# Tuning a nanobody against 3-phospho-D-glycerate guanylyltransferase

The target was 3-phospho-D-glycerate guanylyltransferase from *Ancylobacter*.

Target sequence: MNAKTGGIWAVVPVKPFGLAKQRLASAFTPIFRQELVRAMLCDVLAALREARGLAGFAVITADPQAGRLARDRGGRWLIESEVRGLNPAASEAAARFGAEGAAGLLVLPGDLPAVTAGEIDALISSHGSGRAASLIASQDGDGTNALLLSPPQAMGFAFGPGSFARHQAGAEALGIVPQVHESARFPGFARDIDTPDEVRRLTDLRPGSHTARLLASGHCS

Starting nanobody, numbered sequentially along the chain: QVQLVESGGGLVQAGGSLRLSCAASGLTGSITTAGWFRQAPGKEREFVAAIYRGGITAYADSVKGRFTISRDNSKNTQYLQMNSLKPEDTAVYYCAARLSRRDSTGAYYYYWGQGTQVTVSS

Backbone model:
């Protein structure tokens, strides 16, 4: 495998902004929700750009706004053939990167405004060689906020409630003993933002981040 | 110190059954994954079965339908019921567990037992 094709890529599956974060609708206007989703994605993309262990990063989306954000920040836009949800999008990205000869694929959501390049690099440096899987739990331990696979299609994707156990089971049924990380070791990965209370409790964002600036400029309500 | 101790191994005729037990002690947190692995002579250790948070189970294809994993959380004990045993099941069986608490500095790995021999005669 040559060095150009043997690297680890990151991909962020992104819903069209107008369809995102419907659980925030009870507390936030549609305009604020879209601005928040955009800000969080920008902060995730900034962390991916700063990470040293990645060959590159991409967004997979049908939304041209999200695709342009990735391209403008030095990433790739993978045009999603149709909006079918997170797991089909991750599978499509894994197939594309696998066909290109990528050594591995990190899948993470775009709603991790506190994630850092240091955490991304720590995950990569701890990742195994050969056929490998590494997982980071969500804050409550139920979901998966990072799944790093080598090769990109080493196993299928089963994000959603209960997915931390499902990804472990899937890897082990295929003969891969995954590396499993608790949320407390990766706090920026653990803090996905999906509910109004999670937005209200956001603290310790990087000064000057897109999300910090949005929240500091005022809340909708 | 976390310790996992297997019991219930032995010699059995093909078609027979065994139940392996694994008692955990010295725990620094709750068990989130309870698993069994095995290693035959000259082969790499392989996954057999696990039960995860929420009661999700996984089995290797070679044992599906014949083996059943279970756990008793009140006793910190996990079990492997092995039915319809075949000579190919002959191996050292290792109990494994992952814990929820952060007592180490990195990824938390499986803790392992010392192993119990299962021999299936034809």
């Amino acid at each position: 495998m040559n060095a150009k094709t043997g690297g680890i890529w990151a991909v962020v599956p992104v819903k069209p902004f107008g369809l995102a974060k419907q659980r925030l609708a009870s507390a936030f206007t549609p305009i604020f929700r879209q601005e928040l989703v955009r800000a969080m994605l920008c902060d995730v993309l900034a962390a991916l750009r700063e990470a040293r262990g990645l060959a590159g990063f991409a967004v997979i989306t049908a939304d041209p706004q999200a695709g342009r954000l990735a391209r403008d920040r030095g990433g790739r836009w993978l045009i999603e053939s149709e909006v079918r949800g997170l797991n089909p999008a991750a599978s499509e990205a894994a197939a594309r990167f696998g066909a290109e000869g990528a050594a591995g694929l990190l899948v993470l959501p775009g709603d991790l405004p506190a994630v850092t390049a240091g955490e991304i690099d720590a995950l990569i440096s701890s990742h195994g060689s050969g056929r490998a899987a590494s997982l980071i739990a969500s804050q409550d331990g139920d979901g998966t906020n990072a799944l790093l696979l080598s090769p990109p299609q080493a196993m299928g994707f089963a994000f959603g409630p209960g997915s931390f156990a499902r990804h472990q089971a899937g890897a082990e049924a295929l003969g891969i003993v995954p590396q499993v990380h608790e949320s407390a070791r990766f706090p920026g990965f653990a803090r996905d933002i999906d509910t109004p209370d999670e937005v209200r409790r956001l603290t310790d964002l990087r000064p000057g981040s897109h999300t910090a600036r949005l929240l500091a400029s005022g809340h909708c309500s | 110190q976390v310790q996992l101790v297997e019991s219930g191994g032995g010699l059995v005729q093909a078609g027979g059954s065994l139940r392996l037990s694994c008692a955990a002690s010295g725990l620094t947190g709750s068990i989130t994954t309870a698993g069994w692995f095995r290693q035959a002579p000259g082969k790499e250790r392989e996954f057999v079965a696990a039960i995860y948070r929420g009661g999700i189970t996984a089995y290797a294809d070679s044992v599906k339908g014949r083996f059943t994993i279970s756990r008793d959380n009140s006793k910190n004990t996990q079990y492997l019921q092995m039915n319809s045993l075949k000579p190919e099941d002959t191996a050292v069986y290792y109990c494994a567990a992952r814990l929820s608490r952060r007592d180490s500095t990195g990824a938390y790995y499986y803790y392992w037992g010392q192993g119990t021999q299962v021999t299936v005669s034809s």

Every structure and outcome described here was predicted by computation, and none was measured.

## Trial 1: Tyr59Trp/Arg98Met/Arg101Asn

Combining Tyr59Trp in the nanobody's CDR2 with Arg98Met/Arg101Asn in CDR3 made predicted binding far weaker than in the starting design. The variant could not be placed reliably on the target.

Binder Arg98 had formed a salt bridge with target Glu172, hydrogen bonded to the backbone of target Pro178 and rested against target Val180. Binder Tyr59 had only grazed the target, and Arg101 had no lasting contact. Methionine offers neither arginine's charge nor its hydrogen bond donors, so Arg98Met was the likeliest cause, although it was not tested alone.

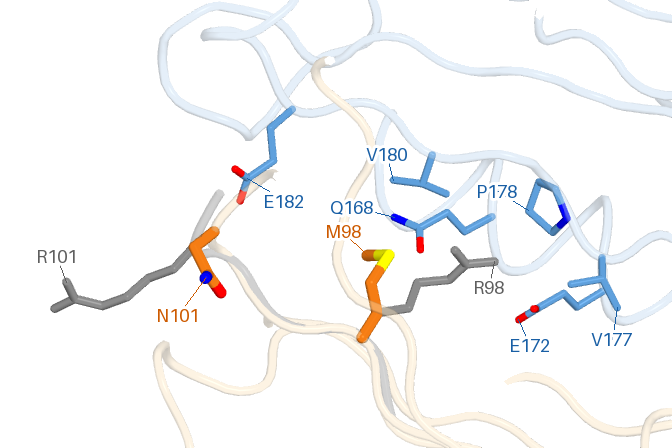
Arg98Met and Arg101Asn with the variant laid onto the earlier pose, showing old side chains in gray, new ones in orange and target residues, including Glu172, Pro178 and Val180, in blue. These views use one predicted model apiece and draw its polar contacts as dashes; the description keeps to bonds found in a majority of the models.

## Trial 2: Arg53Tyr

Arg53Tyr, in CDR2, was predicted to destabilize the complex severely, leaving no dependable binding geometry. The arginine had donated a hydrogen bond to the backbone of Gly141, in a target loop. A long, flexible side chain with donors at its tip suits an exposed backbone, and tyrosine's rigid ring probably could not reach it in the same way.

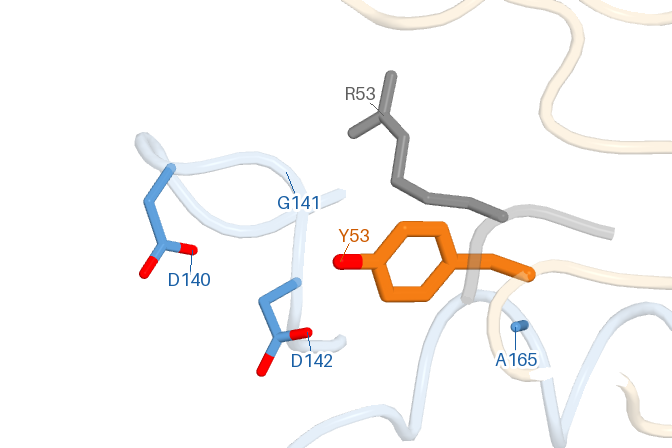
Arg53Tyr beside target Asp140, Gly141, Asp142 and Ala165.

## Trial 3: Leu99Phe/Ser104Ala/Tyr110Phe

The CDR3 variant Leu99Phe/Ser104Ala/Tyr110Phe underperformed the starting design in silico by a wide margin, and its position on the target became uncertain.

Binder Tyr110 had lain against target Glu172 and Val177 while hydrogen bonding to the glutamate. Phenylalanine keeps the ring but lacks the hydroxyl. Binder Leu99 had no persistent contact, and Ser104 had bonded to target Arg185 through its backbone, which alanine retains. The missing hydroxyl was therefore a plausible cause, though the mutations' effects could not be separated.

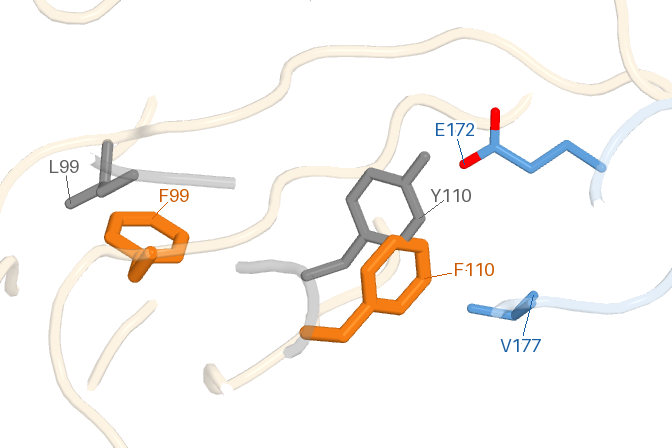
Tyr110Phe and Leu99Phe with target Glu172 and Val177.

## Trial 4: Arg101Gly

With Arg101Gly in CDR3, predicted binding was stronger, and the variant became the best design so far. Neither residue made a steady target contact in this comparison, and neighboring binder Arg102 stopped leaning on target Glu182, so the contacts did not explain the gain. Glycine can adopt backbone angles that other residues disfavor, which may have let the loop settle more comfortably.

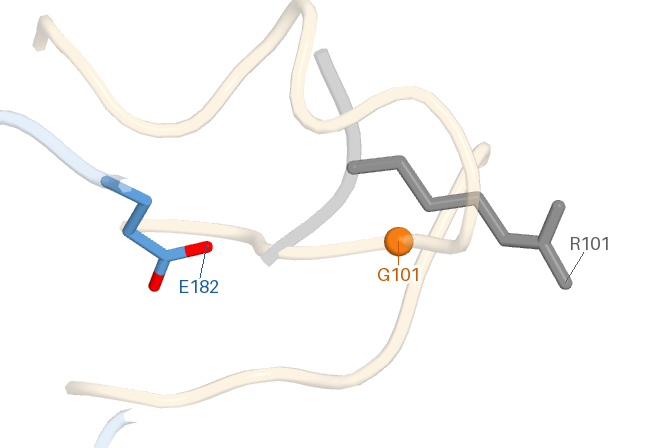
Arg101Gly with target Glu182.

## Trial 5: Tyr52Val/Arg98Ile/Ser104Phe

Tyr52Val in CDR2, together with Arg98Ile/Ser104Phe in CDR3, was predicted to destabilize the complex greatly relative to the best design so far. No trustworthy arrangement of the two proteins emerged.

Binder Tyr52 had covered Ala165, Gln168, Ala169 and Glu172 on a target helix and hydrogen bonded to Glu172. Small alanines leave room on a helix face for a broad ring, and valine could neither span that patch nor supply the bond. Arg98Ile also removed the glutamate's salt bridge partner. Either loss could have mattered, whereas binder Ser104 no longer had a regular contact to lose.

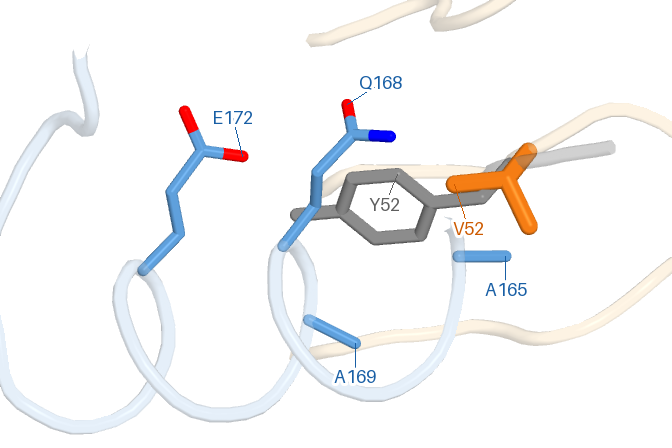
Tyr52Val with target Ala165, Gln168, Ala169 and Glu172, the variant laid onto the earlier pose.

## Trial 6: Ser100Met

Ser100Met, in CDR3, underperformed in silico and was dropped. Serine and methionine both just brushed target Glu182, so the longer, hydrophobic side chain gained no real packing and may have been a poor neighbor for a carboxylate. Binder Tyr108 picked up a hydrogen bond to the same glutamate, but this did not rescue the variant.

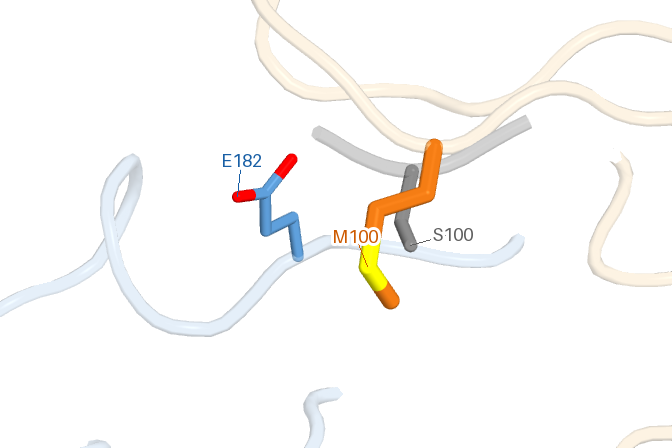
Ser100Met beside target Glu182.

## Trial 7: Thr57Asp

Predicted binding was weaker after the CDR2 mutation Thr57Asp. The threonine had lightly touched target Ala169, while the aspartate made no consistent contact. The hydrogen bond between binder Tyr108 and target Glu182 appeared again without a net benefit. These small changes left the result largely unexplained, though the added charge or the loss of a beta-branched residue might have unsettled CDR2.

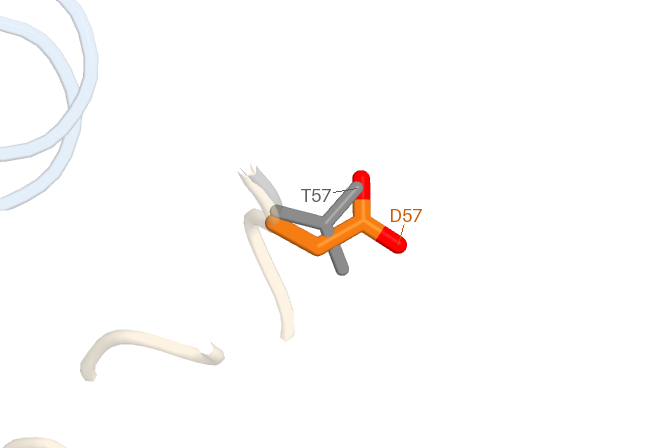
Thr57Asp, with no target residue close enough to be drawn.

## Trial 8: Ser104Pro/Ala107Leu/Tyr109Pro

Ser104Pro/Ala107Leu/Tyr109Pro, all in CDR3, outperformed the best design so far in silico, and these mutations were carried forward with Arg101Gly.

Binder Ala107 had sat against target Glu182, whereas the leucine lay against target His181. Binder positions 104 and 109 had no stable target contact before or after. Proline restricts the backbone, so the prolines may have held the loop in a useful shape, or the leucine may have offered a better packing surface. The trial could not assign credit to any one mutation.

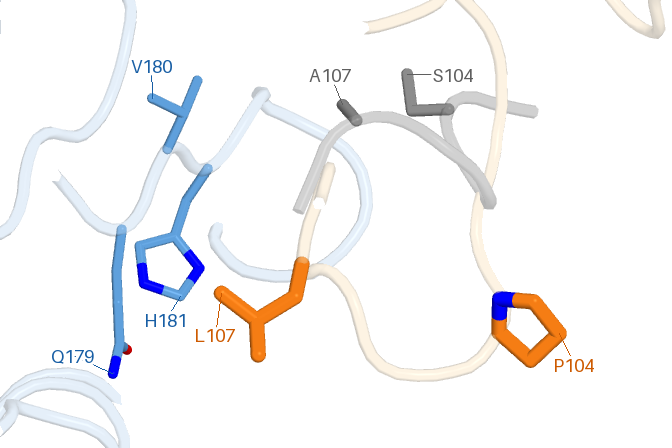
Ala107Leu and Ser104Pro with target Gln179, Val180 and His181, the old binder laid onto the new pose.

## Trial 9: Tyr59Ile

In CDR2, Tyr59Ile was predicted to destabilize the complex. The tyrosine's glancing contact with target Ala173 disappeared, and isoleucine found no replacement. So faint a contact was a thin explanation, and the ring may also have supported the nanobody's own structure.

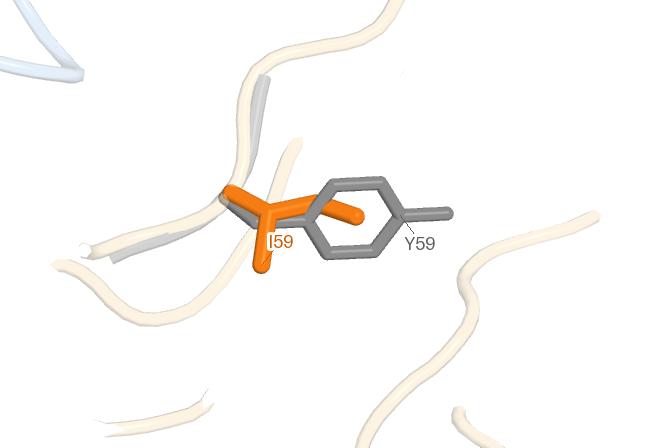
Tyr59Ile, with no target residue near enough to show.

## Trial 10: Ala50Pro

Ala50Pro, also in CDR2, gave far weaker predicted binding and no convincing docked structure. The alanine had only skimmed target Glu172, but it lay close to binder Tyr52 and Arg53 along the chain. Proline lacks a backbone NH and fits poorly within most strands, so it may have distorted the segment that presented those residues.

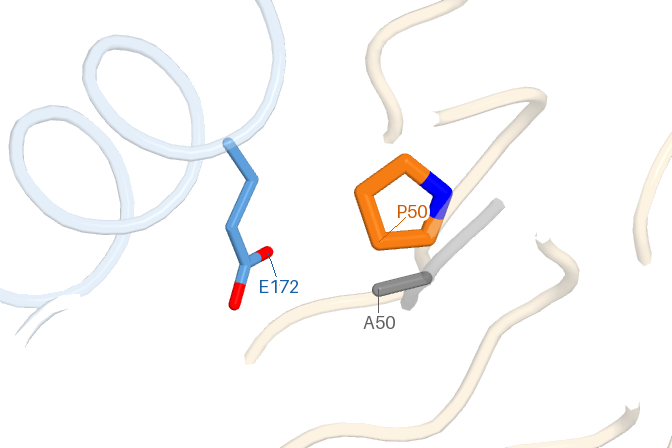
Ala50Pro beside target Glu172.

## Trial 11: Arg98Trp

The single CDR3 mutation Arg98Trp heavily underperformed in silico. The nanobody moved to a different pose, with the tryptophan against target Phe28 and His219 in place of the arginine's contacts with target Glu172, Pro178 and Val180.

A bulky, neutral ring cannot form a salt bridge. Methionine and isoleucine, also neutral, had appeared here in combinations that fared similarly, which suggested that the original pose depended on arginine's charge and hydrogen bonding.

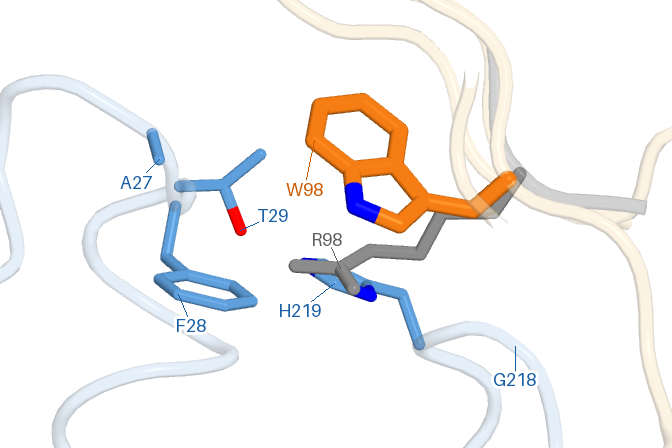
Arg98Trp with target residues including Phe28 and His219, the old binder laid onto the new pose.

## Trial 12: Leu107Tyr

Leu107Tyr, in CDR3, weakened predicted binding, so the leucine stayed. It had nestled against target His181, while the tyrosine made only marginal contact with target Val180, His181 and Arg185. The larger, flatter side chain apparently traded a snug fit for a looser spread across the surface.

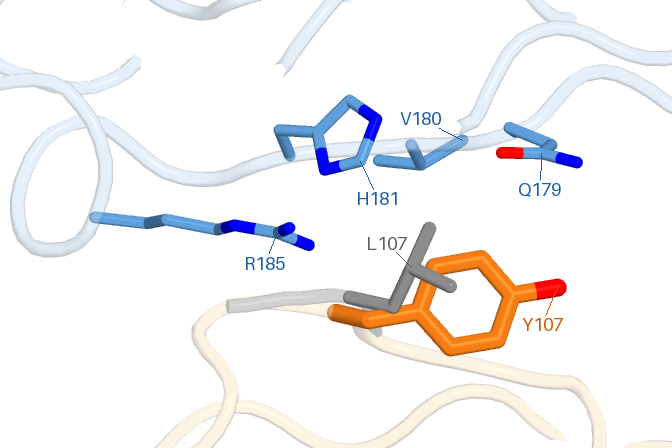
Leu107Tyr with target Gln179, Val180, His181 and Arg185.

## Trial 13: Tyr52Asp/Tyr59His/Leu107Val

The variant with Tyr52Asp/Tyr59His in CDR2 and Leu107Val in CDR3 underperformed drastically in silico and had no well-defined placement.

Tyr52Asp removed the ring from the target helix and would have put a negative charge beside target Glu172. That was probably costly, as the earlier combination containing Tyr52Val also suggested. However, binder Tyr59 had grazed target Ala173, binder Leu107 had rested on target His181, and single mutations of each had already proved unfavorable, so the damage may have been shared.

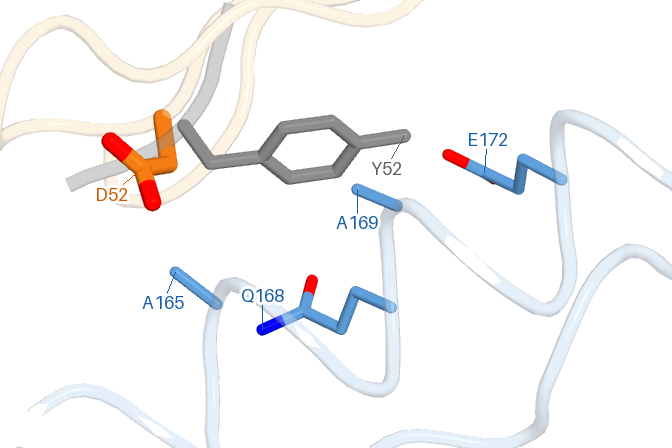
Tyr52Asp with target Ala165, Gln168, Ala169 and Glu172, the variant laid onto the earlier pose.

## Trial 14: Ile56Leu

Ile56Leu, in CDR2, left predicted binding essentially unchanged and was not adopted. Leucine kept the isoleucine's contacts with target Ala165 and Arg166 and also reached target Ala169. This part of the helix seemed to accept either shape of medium-sized hydrophobic side chain.

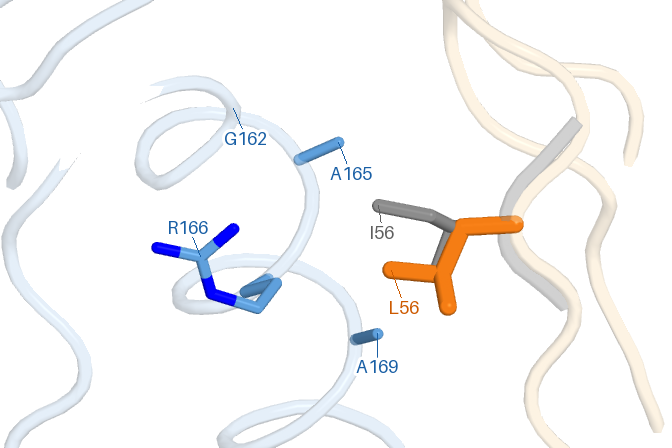
Ile56Leu with target Gly162, Ala165, Arg166 and Ala169.

## Trial 15: Thr105Trp

The CDR3 mutation Thr105Trp was predicted to destabilize the complex. Both residues hydrogen bonded to target Arg185 through their backbone, so the contacts did not account for the decline. The large ring found no surface to cover and may have disturbed the loop's preferred shape.

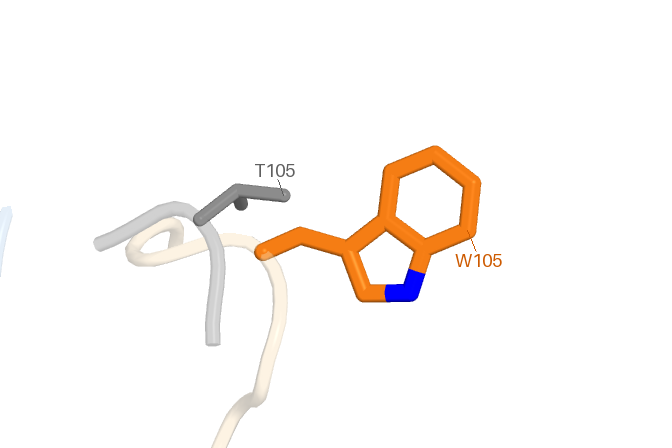
Thr105Trp, with no target residue within drawing range.

## Trial 16: Tyr108Leu

Tyr108Leu, in CDR3, was predicted to stabilize the complex and joined the best design so far. The hydrogen bond between this residue's backbone and that of target Val180 survived. In the preceding design the tyrosine had leaned on target Glu182, while leucine fitted against both Glu182 and Val180.

A compact aliphatic side chain probably matched the valine better. The gain came even though binder Leu107 lost its packing against target His181.

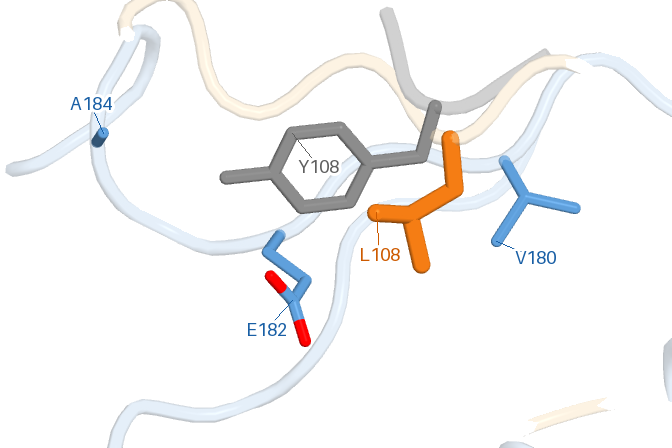
Tyr108Leu with target Val180, Glu182 and Ala184.

## Trial 17: Gly55Asp

Gly55Asp, in CDR2, performed about as well in silico as the best design so far and was not kept. Neither residue engaged the target steadily, which may explain why the charge was tolerated. Neighboring binder Ile56 lost contact with target Arg166 at no evident net cost.

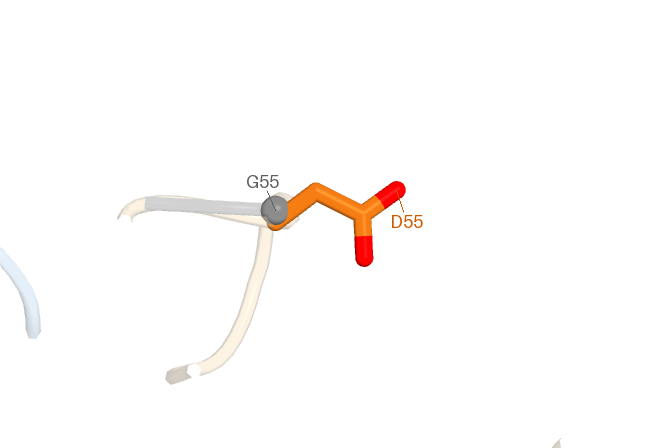
Gly55Asp, with no target residue close enough to appear.

## The final design

The overall best design carried Arg101Gly/Ser104Pro/Ala107Leu/Tyr108Leu/Tyr109Pro, all in CDR3. Its predicted binding was far stronger than that of the starting design, and its interface was modelled with confidence.

Final sequence: QVQLVESGGGLVQAGGSLRLSCAASGLTGSITTAGWFRQAPGKEREFVAAIYRGGITAYADSVKGRFTISRDNSKNTQYLQMNSLKPEDTAVYYCAARLSGRDPTGLLPYYWGQGTQVTVSS

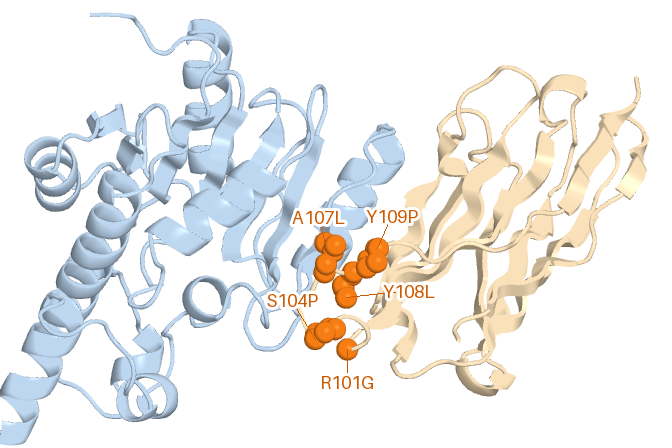
The whole final complex, with the target in pale blue, the binder in pale orange and the side chains that differ from the start as orange spheres.

## What this target wants from a binder

The predictions favored surrounding target Glu172 with complementary chemistry: a positive charge from binder Arg98 and hydroxyl-bearing rings from binder Tyr52 and Tyr110. Every variant that changed any of these fared far worse, although only Arg98 was mutated alone. Along the same helix, polar binder Thr33 hydrogen bonded to target Gln168, while nonpolar binder Ile56 and Ala58 covered target Ala165 and Ala169. The nanobody's framework rings Phe37 and Phe47 met target Val177 and Glu172, respectively.

From target Val180 to Arg185, the favored interface relied largely on the CDR3 backbone. Binder Thr105, Gly106 and Leu108 paired with the backbones of target Arg185, Glu182 and Val180, respectively. In the final model, binder Ser100 and the backbone of Gly101 also hydrogen bonded to target Glu182. The preferred binder residues here were small at 100 and 101, with leucine ahead of tyrosine at 107 and 108. Prolines at 104 and 109 were favored only as part of a combination.

The predictions argued against removing the partners of target Glu172, placing proline at binder position 50 or aspartate at 57, and adding bulk at 100 or 105. They also favored keeping binder Arg53 and Tyr59, even though neither was among the final design's main contacts.